# Side-chain swaps in a minibinder against a Xanthomonadales protein

The target was the NADH:ubiquinone oxidoreductase intermediate-associated protein 30 domain-containing protein from Xanthomonadales.

Target sequence: MRFDGAPEEPRWVAVNDGVMGGRSSGGPEVAAGQLRFTGVLSLENNGGFSSVRTVGRDFDFTGAKNVVLRVRGDGRRYQLRLATDARFRGITVSYGGEFATQGGRWTEVRVPLSGLRASAHGFALLGPPFEPSQVREIGLLIGDKREGPFALTVDWIALE

Starting binder: GKVTIAVSDDEDEFRRRAERAFAQAEAEGILVNSARLEFPNGQTVDLNLNMGFRSLEEVIQFLLLVIDQVRARQ

Here is the predicted structure of the unmutated complex.
């Protein structure tokens, strides 16, 4: 995924903590071959997360071992979040892995598929297992319990 | 604010308890952003409800999900 405006590229939307009174802001911007995920976290009203996720495209991760992201961060920790067709009580199961970033530096971070953890709305689940042929959503989330501005720039996302 | 809900083995009863708790908080002008589930054995689980929910129905289904997960771990 190269963020260059090709017709097969997914759209990105924000999902933040505001529905139940959280005050974090954040959203995606796709320009100049990059995804920028920026905003401000607030811990007010039990808030403390911001996320962006793909809509309108499916992905097949069959045979992959890692998701690799080339990112320039701010030294904060982010999460890769994947969704499949898996549901628990009609709630989408999300599969996540954390990665660290370097302030002002481009790095390649690797998130192993074998290490993804299932959850729903932040609550850890025992299953179901991650099904790589059914990826419906790729997302990025910040919720590191620190208030203030955050910025993550993504040059590309790939499988290896 | 927090709502506290006693867990029931009967899903319909738990749903009624949850709906009453949220309705009471709304009537008192309390913004609910957390919940505590109290199990019959004395165990409690505290949950942050500011985690991307779209509706009260989704919150109630999430609370039932948590109950299922706690029971599966016993």
């Amino acid at each position: 995924m190269r963020f260059d405006g090709a017709p097969e590229e997914p759209r990105w939307v924000a999902v933040n903590d505001g529905v139940m009174g959280g005050r974090s802001s954040g959203g995606p911007e796709v320009a100049a071959g990059q995804l920028r995920f920026t905003g401000v976290l607030s811990l007010e009203n039990n808030g403390g997360f911001s996320s962006v996720r793909t809509v309108g495209r499916d992905f097949d991760f069959t045979g992959a071992k890692n998701v690799v992201l080339r990112v320039r961060g701010d030294g904060r920790r982010y999460q890769l979040r994947l969704a499949t067709d898996a549901r628990f009580r009609g709630i989408t199961v999300s599969y996540g892995g954390e990665f660290a970033t370097q302030g002002g530096r481009w790095t390649e971070v690797r998130v192993p598929l074998s290490g993804l953890r299932a959850s729903a709305h932040g609550f850890a689940l025992l299953g179901p297992p991650f099904e790589p042929s059914q990826v419906r959503e790729i997302g990025l989330l910040i919720g590191d319990k620190r208030e203030g501005p955050f910025a993550l720039t993504v040059d590309w996302i790939a499988l290896e | 604010g927090k709502v506290t809900i006693a867990v029931s083995d009967d899903e319909d009863e738990f749903r009624r308890r949850a709906e009453r708790a949220f309705a009471q908080a709304e009537a008192e002008g309390i913004l609910v952003n957390s919940a505590r589930l109290e199990f019959p054995n004395g165990q409690t689980v505290d949950l942050n409800l500011n985690m991307g929910f779209r509706s009260l129905e989704e919150v109630i289904q999430f609370l039932l999900l948590v109950i299922d997960q706690v029971r599966a771990r016993q």

All structures and binding effects described here were computed, not measured.

## Trial 1: Glu11→Trp and Asn50→Met

Following Glu11→Trp and Asn50→Met, the modelled complex was less stable. The binder lost Glu11's salt bridge to target Arg89 and Asn50's hydrogen bond to the target's Asn45 backbone. Either loss may have mattered, and neither swap was kept.

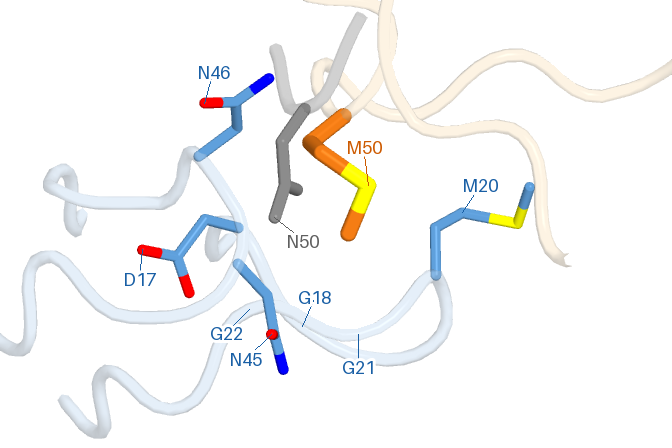
Asn50→Met, with the old side chain gray, the new one orange, and target residues including Asp17, Met20 and Asn45 blue. Each close-up shows one of several predicted models, with close polar atoms joined by dashes; the discussion ignores those that don't recur across predictions.

## Trial 2: Met51→Gln

By prediction, Met51→Gln likely had little effect on binding. Both residues rested against target His121 and hydrogen-bonded to it through their backbone, which the swap preserved. The parent sequence stayed unchanged.

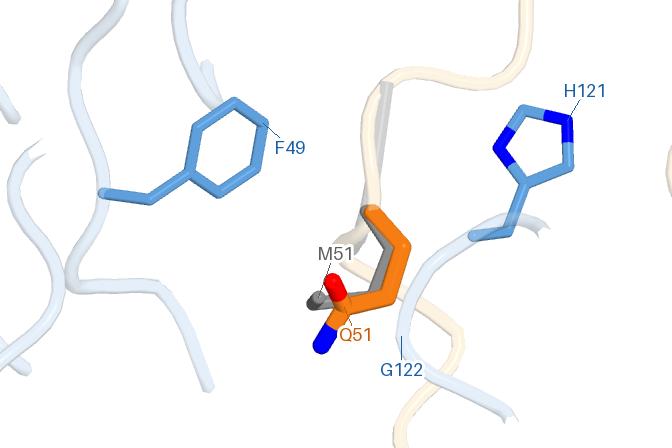
Met51→Gln beside target Phe49, His121 and Gly122.

## Trial 3: Asn48→Leu and Arg73→Asn

The variant with Asn48→Leu and Arg73→Asn showed a loss in predicted affinity and was dropped. Leucine could not reproduce the hydrogen bond to the target's Asn46 backbone, and the shorter Asn73 no longer bonded to target Ala124.

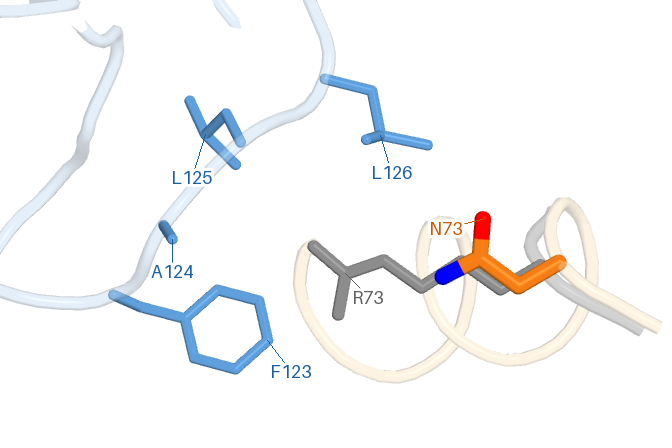
Arg73→Asn near target Ala124 and Leu126.

## Trial 4: Ser34→Ala, Met51→Gln and Gln61→Leu

Modelled with Ser34→Ala, Met51→Gln and Gln61→Leu, the binder seemed stronger and became the parent sequence. The swapped positions kept their contacts, leaving the gain without a clear explanation. Elsewhere, binder Leu31 reached target Met20, and binder Asn33 added a hydrogen bond to target Asn46.

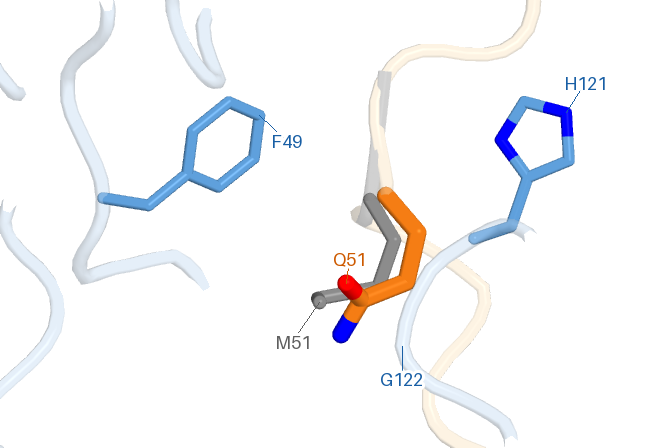
Met51→Gln with target Phe49, His121 and Gly122.

## Trial 5: Asn48→Met

With Asn48→Met, the binder was predicted to hold the target more loosely. Methionine still lay against target Asn46 but lost the hydrogen bond to its backbone, suggesting that packing alone was insufficient here. Asparagine stayed.

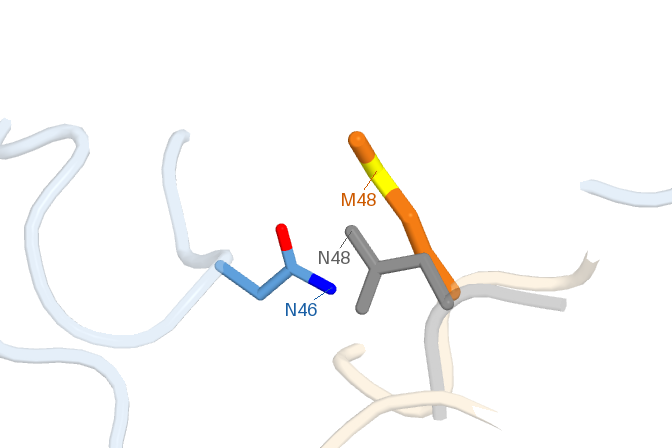
Asn48→Met beside target Asn46.

## Trial 6: Asn33→Met, Asn48→Glu and Arg54→Glu

Together, Asn33→Met, Asn48→Glu and Arg54→Glu severely compromised predicted affinity and were discarded. The binder could not be placed reliably on the target. Removing the amides that had bonded to target Asn45 and Asn46 was a plausible cause.

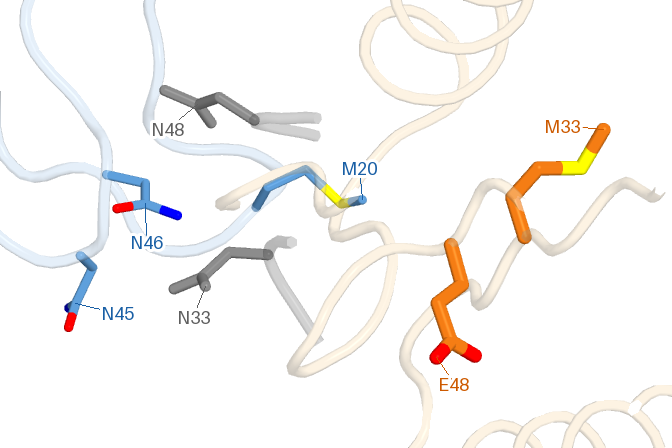
Asn33→Met and Asn48→Glu, overlaid on the earlier pose, near target Asn45 and Asn46.

## Trial 7: Arg54→Glu and Ile60→Pro

After Arg54→Glu and Ile60→Pro, the computed complex was more stable, and both entered the parent sequence. Binder Arg54 had sat near the like-charged target Arg53, whereas glutamate formed a salt bridge with it. Binder position 60, in the second helix, had no lasting target contact before or after. Relief of repulsion may have helped, but neither swap was tested alone.

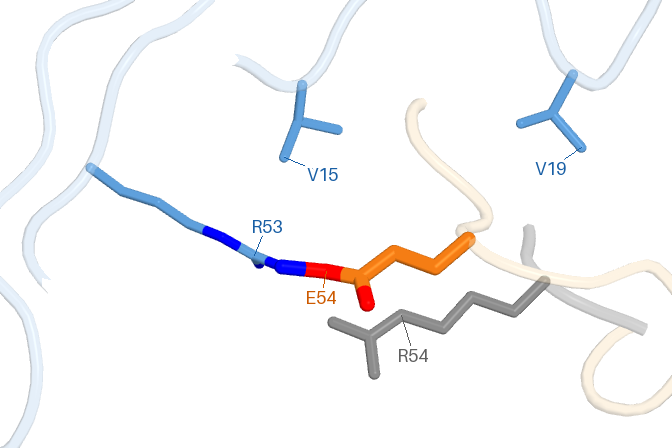
Arg54→Glu near target Val15, Val19 and Arg53.

## Trial 8: Phe53→Ser, Gln69→Leu and Arg73→Asp

According to the model, Phe53→Ser, Gln69→Leu and Arg73→Asp likely diminished binding greatly, and none was retained. No dependable binding arrangement emerged. The swaps removed an aromatic ring from beside target His121, along with hydrogen-bond donors for the target backbone at Leu126 and Ala124. Any of these could have contributed.

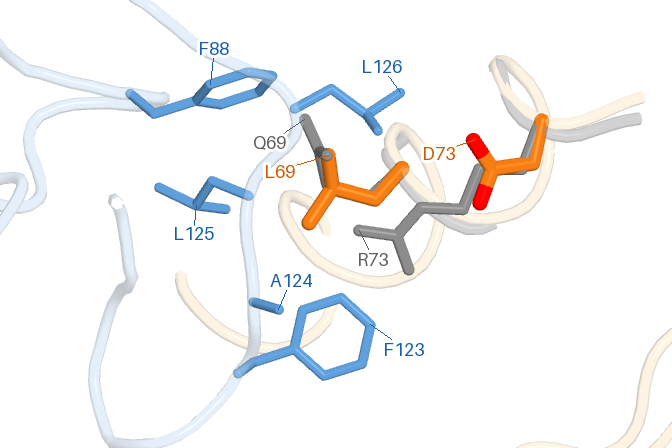
Gln69→Leu and Arg73→Asp, overlaid on the earlier pose, near target Phe123, Ala124 and Leu126.

## Trial 9: Leu61→Gln

The reversion Leu61→Gln brought a gain in predicted affinity and was carried forward. Leucine had touched only target Ile91. Glutamine kept that contact, leaned on target Arg89 and hydrogen-bonded to its backbone, which probably explained the advantage. The gain came even though binder Glu54's salt bridge disappeared.

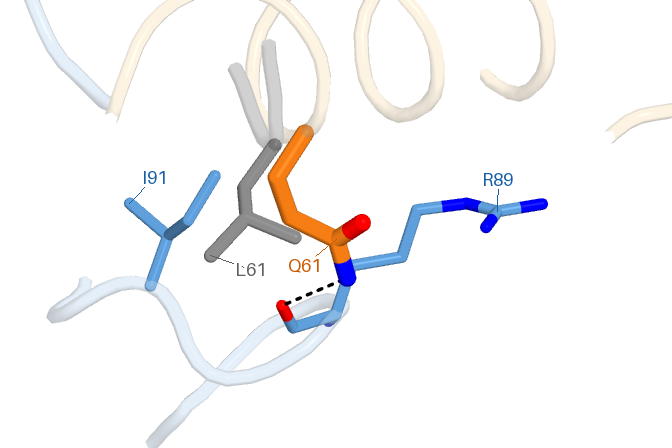
Leu61→Gln beside target Arg89 and Ile91.

## Trial 10: Leu31→Asp, Asn33→Asp and Arg73→Ala

The variant carrying Leu31→Asp, Asn33→Asp and Arg73→Ala appeared a much weaker binder when modelled, and was set aside. Binder Asp31 lost contact with target Met20 and Gly21, Asp33 lost the bond to the target's Asn45 backbone, and Ala73 no longer reached target Ala124. Aspartate plausibly suited neither a nonpolar methionine nor a backbone carbonyl, which needs a hydrogen-bond donor.

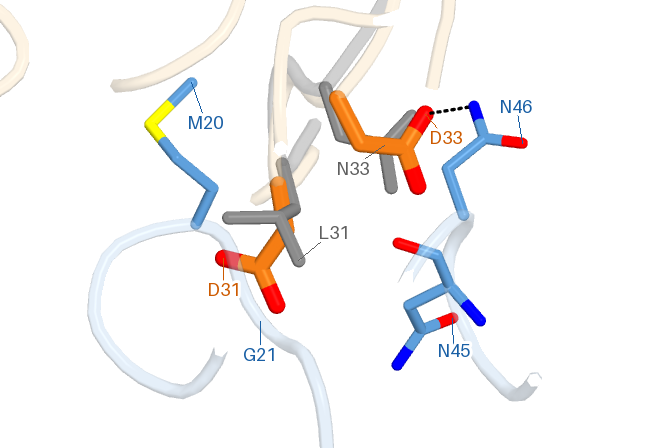
Leu31→Asp and Asn33→Asp near target Met20, Gly21, Asn45 and Asn46.

## Trial 11: Leu56→Phe

With Leu56→Phe, the binder was expected to bind about as tightly as the parent sequence, which was retained. Both side chains nestled against target Met20, and the ring found no new partner.

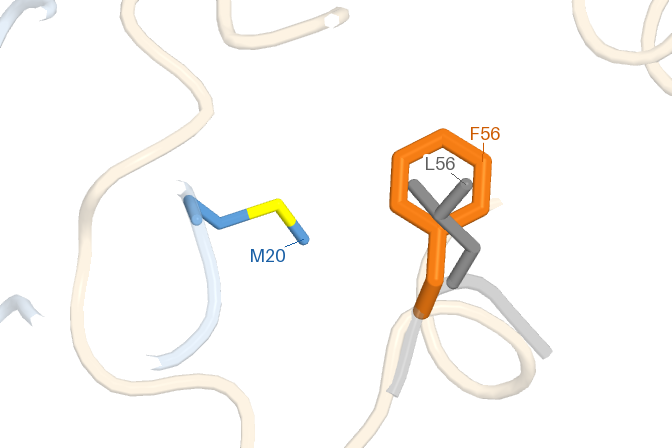
Leu56→Phe beside target Met20.

## Trial 12: Asn33→Leu and Asn50→Ile

The swaps Asn33→Leu and Asn50→Ile sharply reduced computed affinity and were rejected. Binder Ile50 touched more of the target, adding Gly21, Gly22 and Gly47, but the swapped positions gave up their hydrogen bonds to target Asp17, Asn45 and Asn46. Broader packing apparently could not replace those polar contacts.

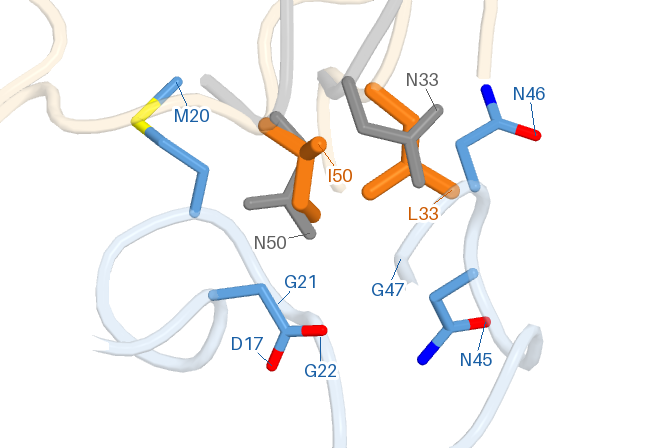
Asn33→Leu and Asn50→Ile near target Asp17, Met20, Asn45 and Asn46.

## Trial 13: Asn48→Ser

Following Asn48→Ser, the predicted complex was far less stable, so asparagine remained. Serine hydrogen-bonded to target Asn46, but no longer to its backbone, and lost the packing against it. Binder Asn33 and Asn50 also shifted their bonding. This position seemed to need asparagine's reach as well as its polarity.

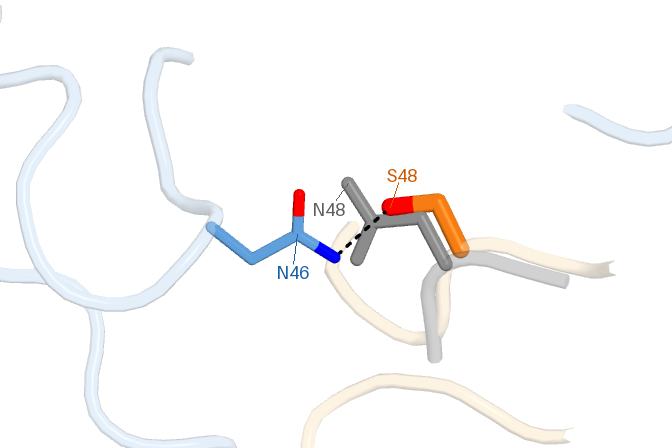
Asn48→Ser beside target Asn46.

## Trial 14: Leu31→Phe and Leu56→Phe

The model suggested that Leu31→Phe with Leu56→Phe made little difference to binding, and the leucines stayed. Like them, both rings met target Met20, with binder Phe31 also touching target Gly21. This patch appeared to tolerate larger nonpolar groups without rewarding them.

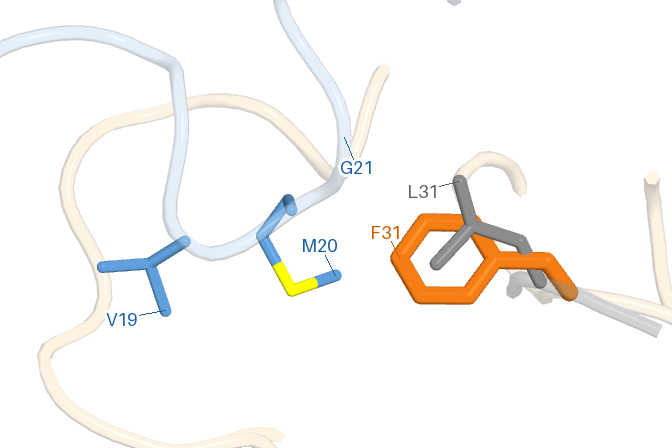
Leu31→Phe near target Val19, Met20 and Gly21.

## Trial 15: Gln51→Ile

Gln51→Ile produced a large loss in predicted affinity and was not adopted. Isoleucine preserved the contacts with target His121 and lost only the packing against target Gly122, a small change for such an effect. Since unbranched methionine and glutamine had performed alike, branching near the backbone may have strained this binder loop.

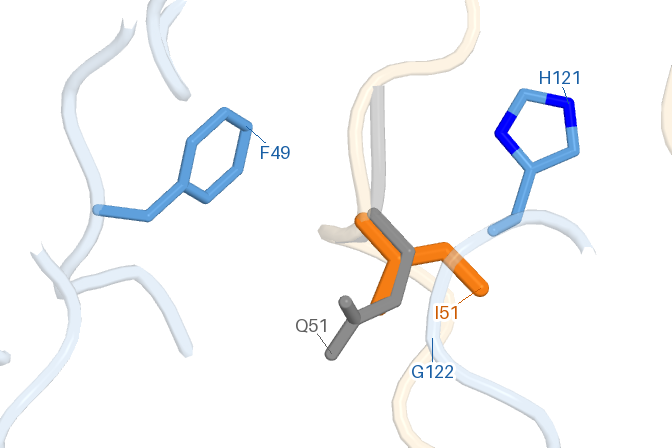
Gln51→Ile beside target Phe49, His121 and Gly122.

## Trial 16: Arg15→Tyr, Phe62→Trp and Arg73→Lys

Modelled with Arg15→Tyr, Phe62→Trp and Arg73→Lys, the binder seemed about as strong as before, and the parent sequence stood. Binder Tyr15 removed a like charge near target Arg89. Binder Trp62 kept its hold on target His121 and Phe123, reached Ile91 and bonded to the Ala120 backbone. However, the bonds from binder positions 73 and 69 to target Ala124 and Leu126 vanished, so gains and losses may have cancelled.

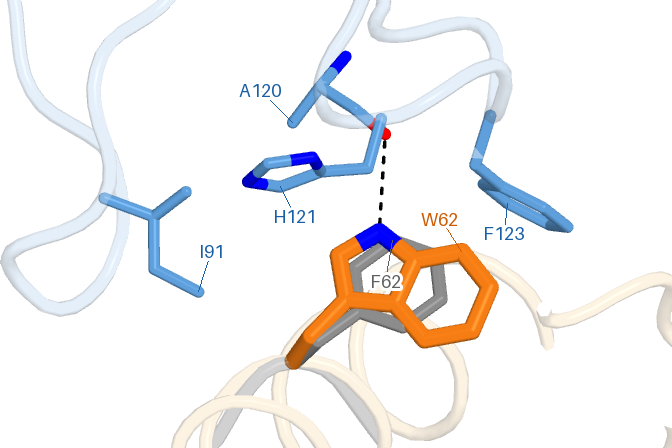
Phe62→Trp among target Ile91, Ala120, His121 and Phe123.

## Trial 17: Gln51→Ile and Leu64→Met

With Gln51→Ile and Leu64→Met, predicted binding was far looser, and neither was kept. Binder Met64 lay against target Arg89 as leucine had, while Ile51 again lost target Gly122. Isoleucine was the likelier cause, given its effect alone.

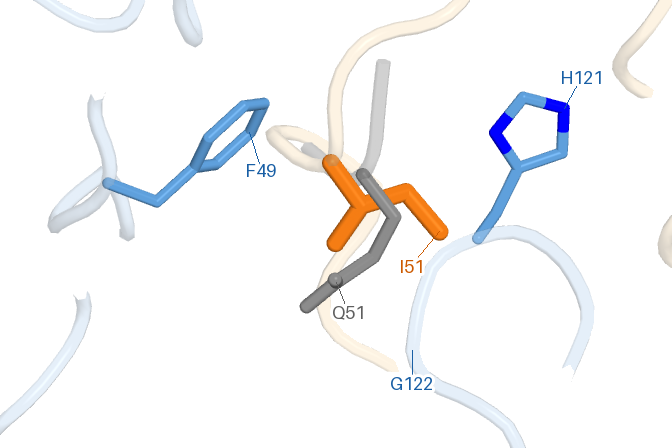
Gln51→Ile with target Phe49, His121 and Gly122.

## The resulting design and the target's preferences

The best design came from trial 9 and carried Ser34→Ala, Met51→Gln, Arg54→Glu and Ile60→Pro. It was predicted to bind far better than the starting binder, with a confidently modelled interface.

Final binder: GKVTIAVSDDEDEFRRRAERAFAQAEAEGILVNAARLEFPNGQTVDLNLNQGFESLEEVPQFLLLVIDQVRARQ

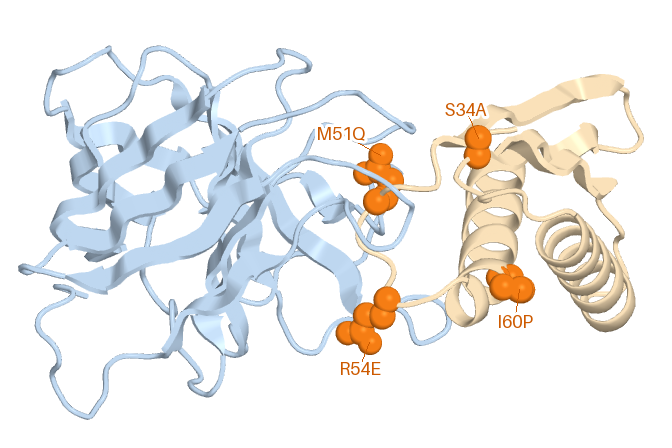
The final complex, with the target pale blue, the binder pale orange and side chains that differ from the start as orange spheres.

The predictions favored a binder that hydrogen-bonded to the backbone of the target's loops. Asparagines at binder positions 33, 48 and 50 did this around target Asp17, Asn45 and Asn46. Every variant replacing one fared worse, although only Asn48 was tested alone. Glutamine likewise outperformed leucine at binder position 61, beside target Arg89.

Nonpolar contacts appeared more forgiving: leucine or phenylalanine served at binder positions 31 and 56, against target Met20. Binder Leu47, Phe62, Leu65 and Val66 covered the patch around target Phe88 and Phe123, while binder Glu11 and Asp68 paired with target Arg89. Binder Gln69 and Arg73 bonded to the target backbone at Leu126 and Ala124. None of the residues in these last groups was swapped alone, so their individual importance remained uncertain.

Overall, the predictions favored keeping the interface amides, an unbranched residue at binder position 51, and possibly a negative charge at 54, near target Arg53. They disfavored isoleucine at 51, a shorter side chain at 48, and trading the asparagines' hydrogen bonds for hydrophobic bulk.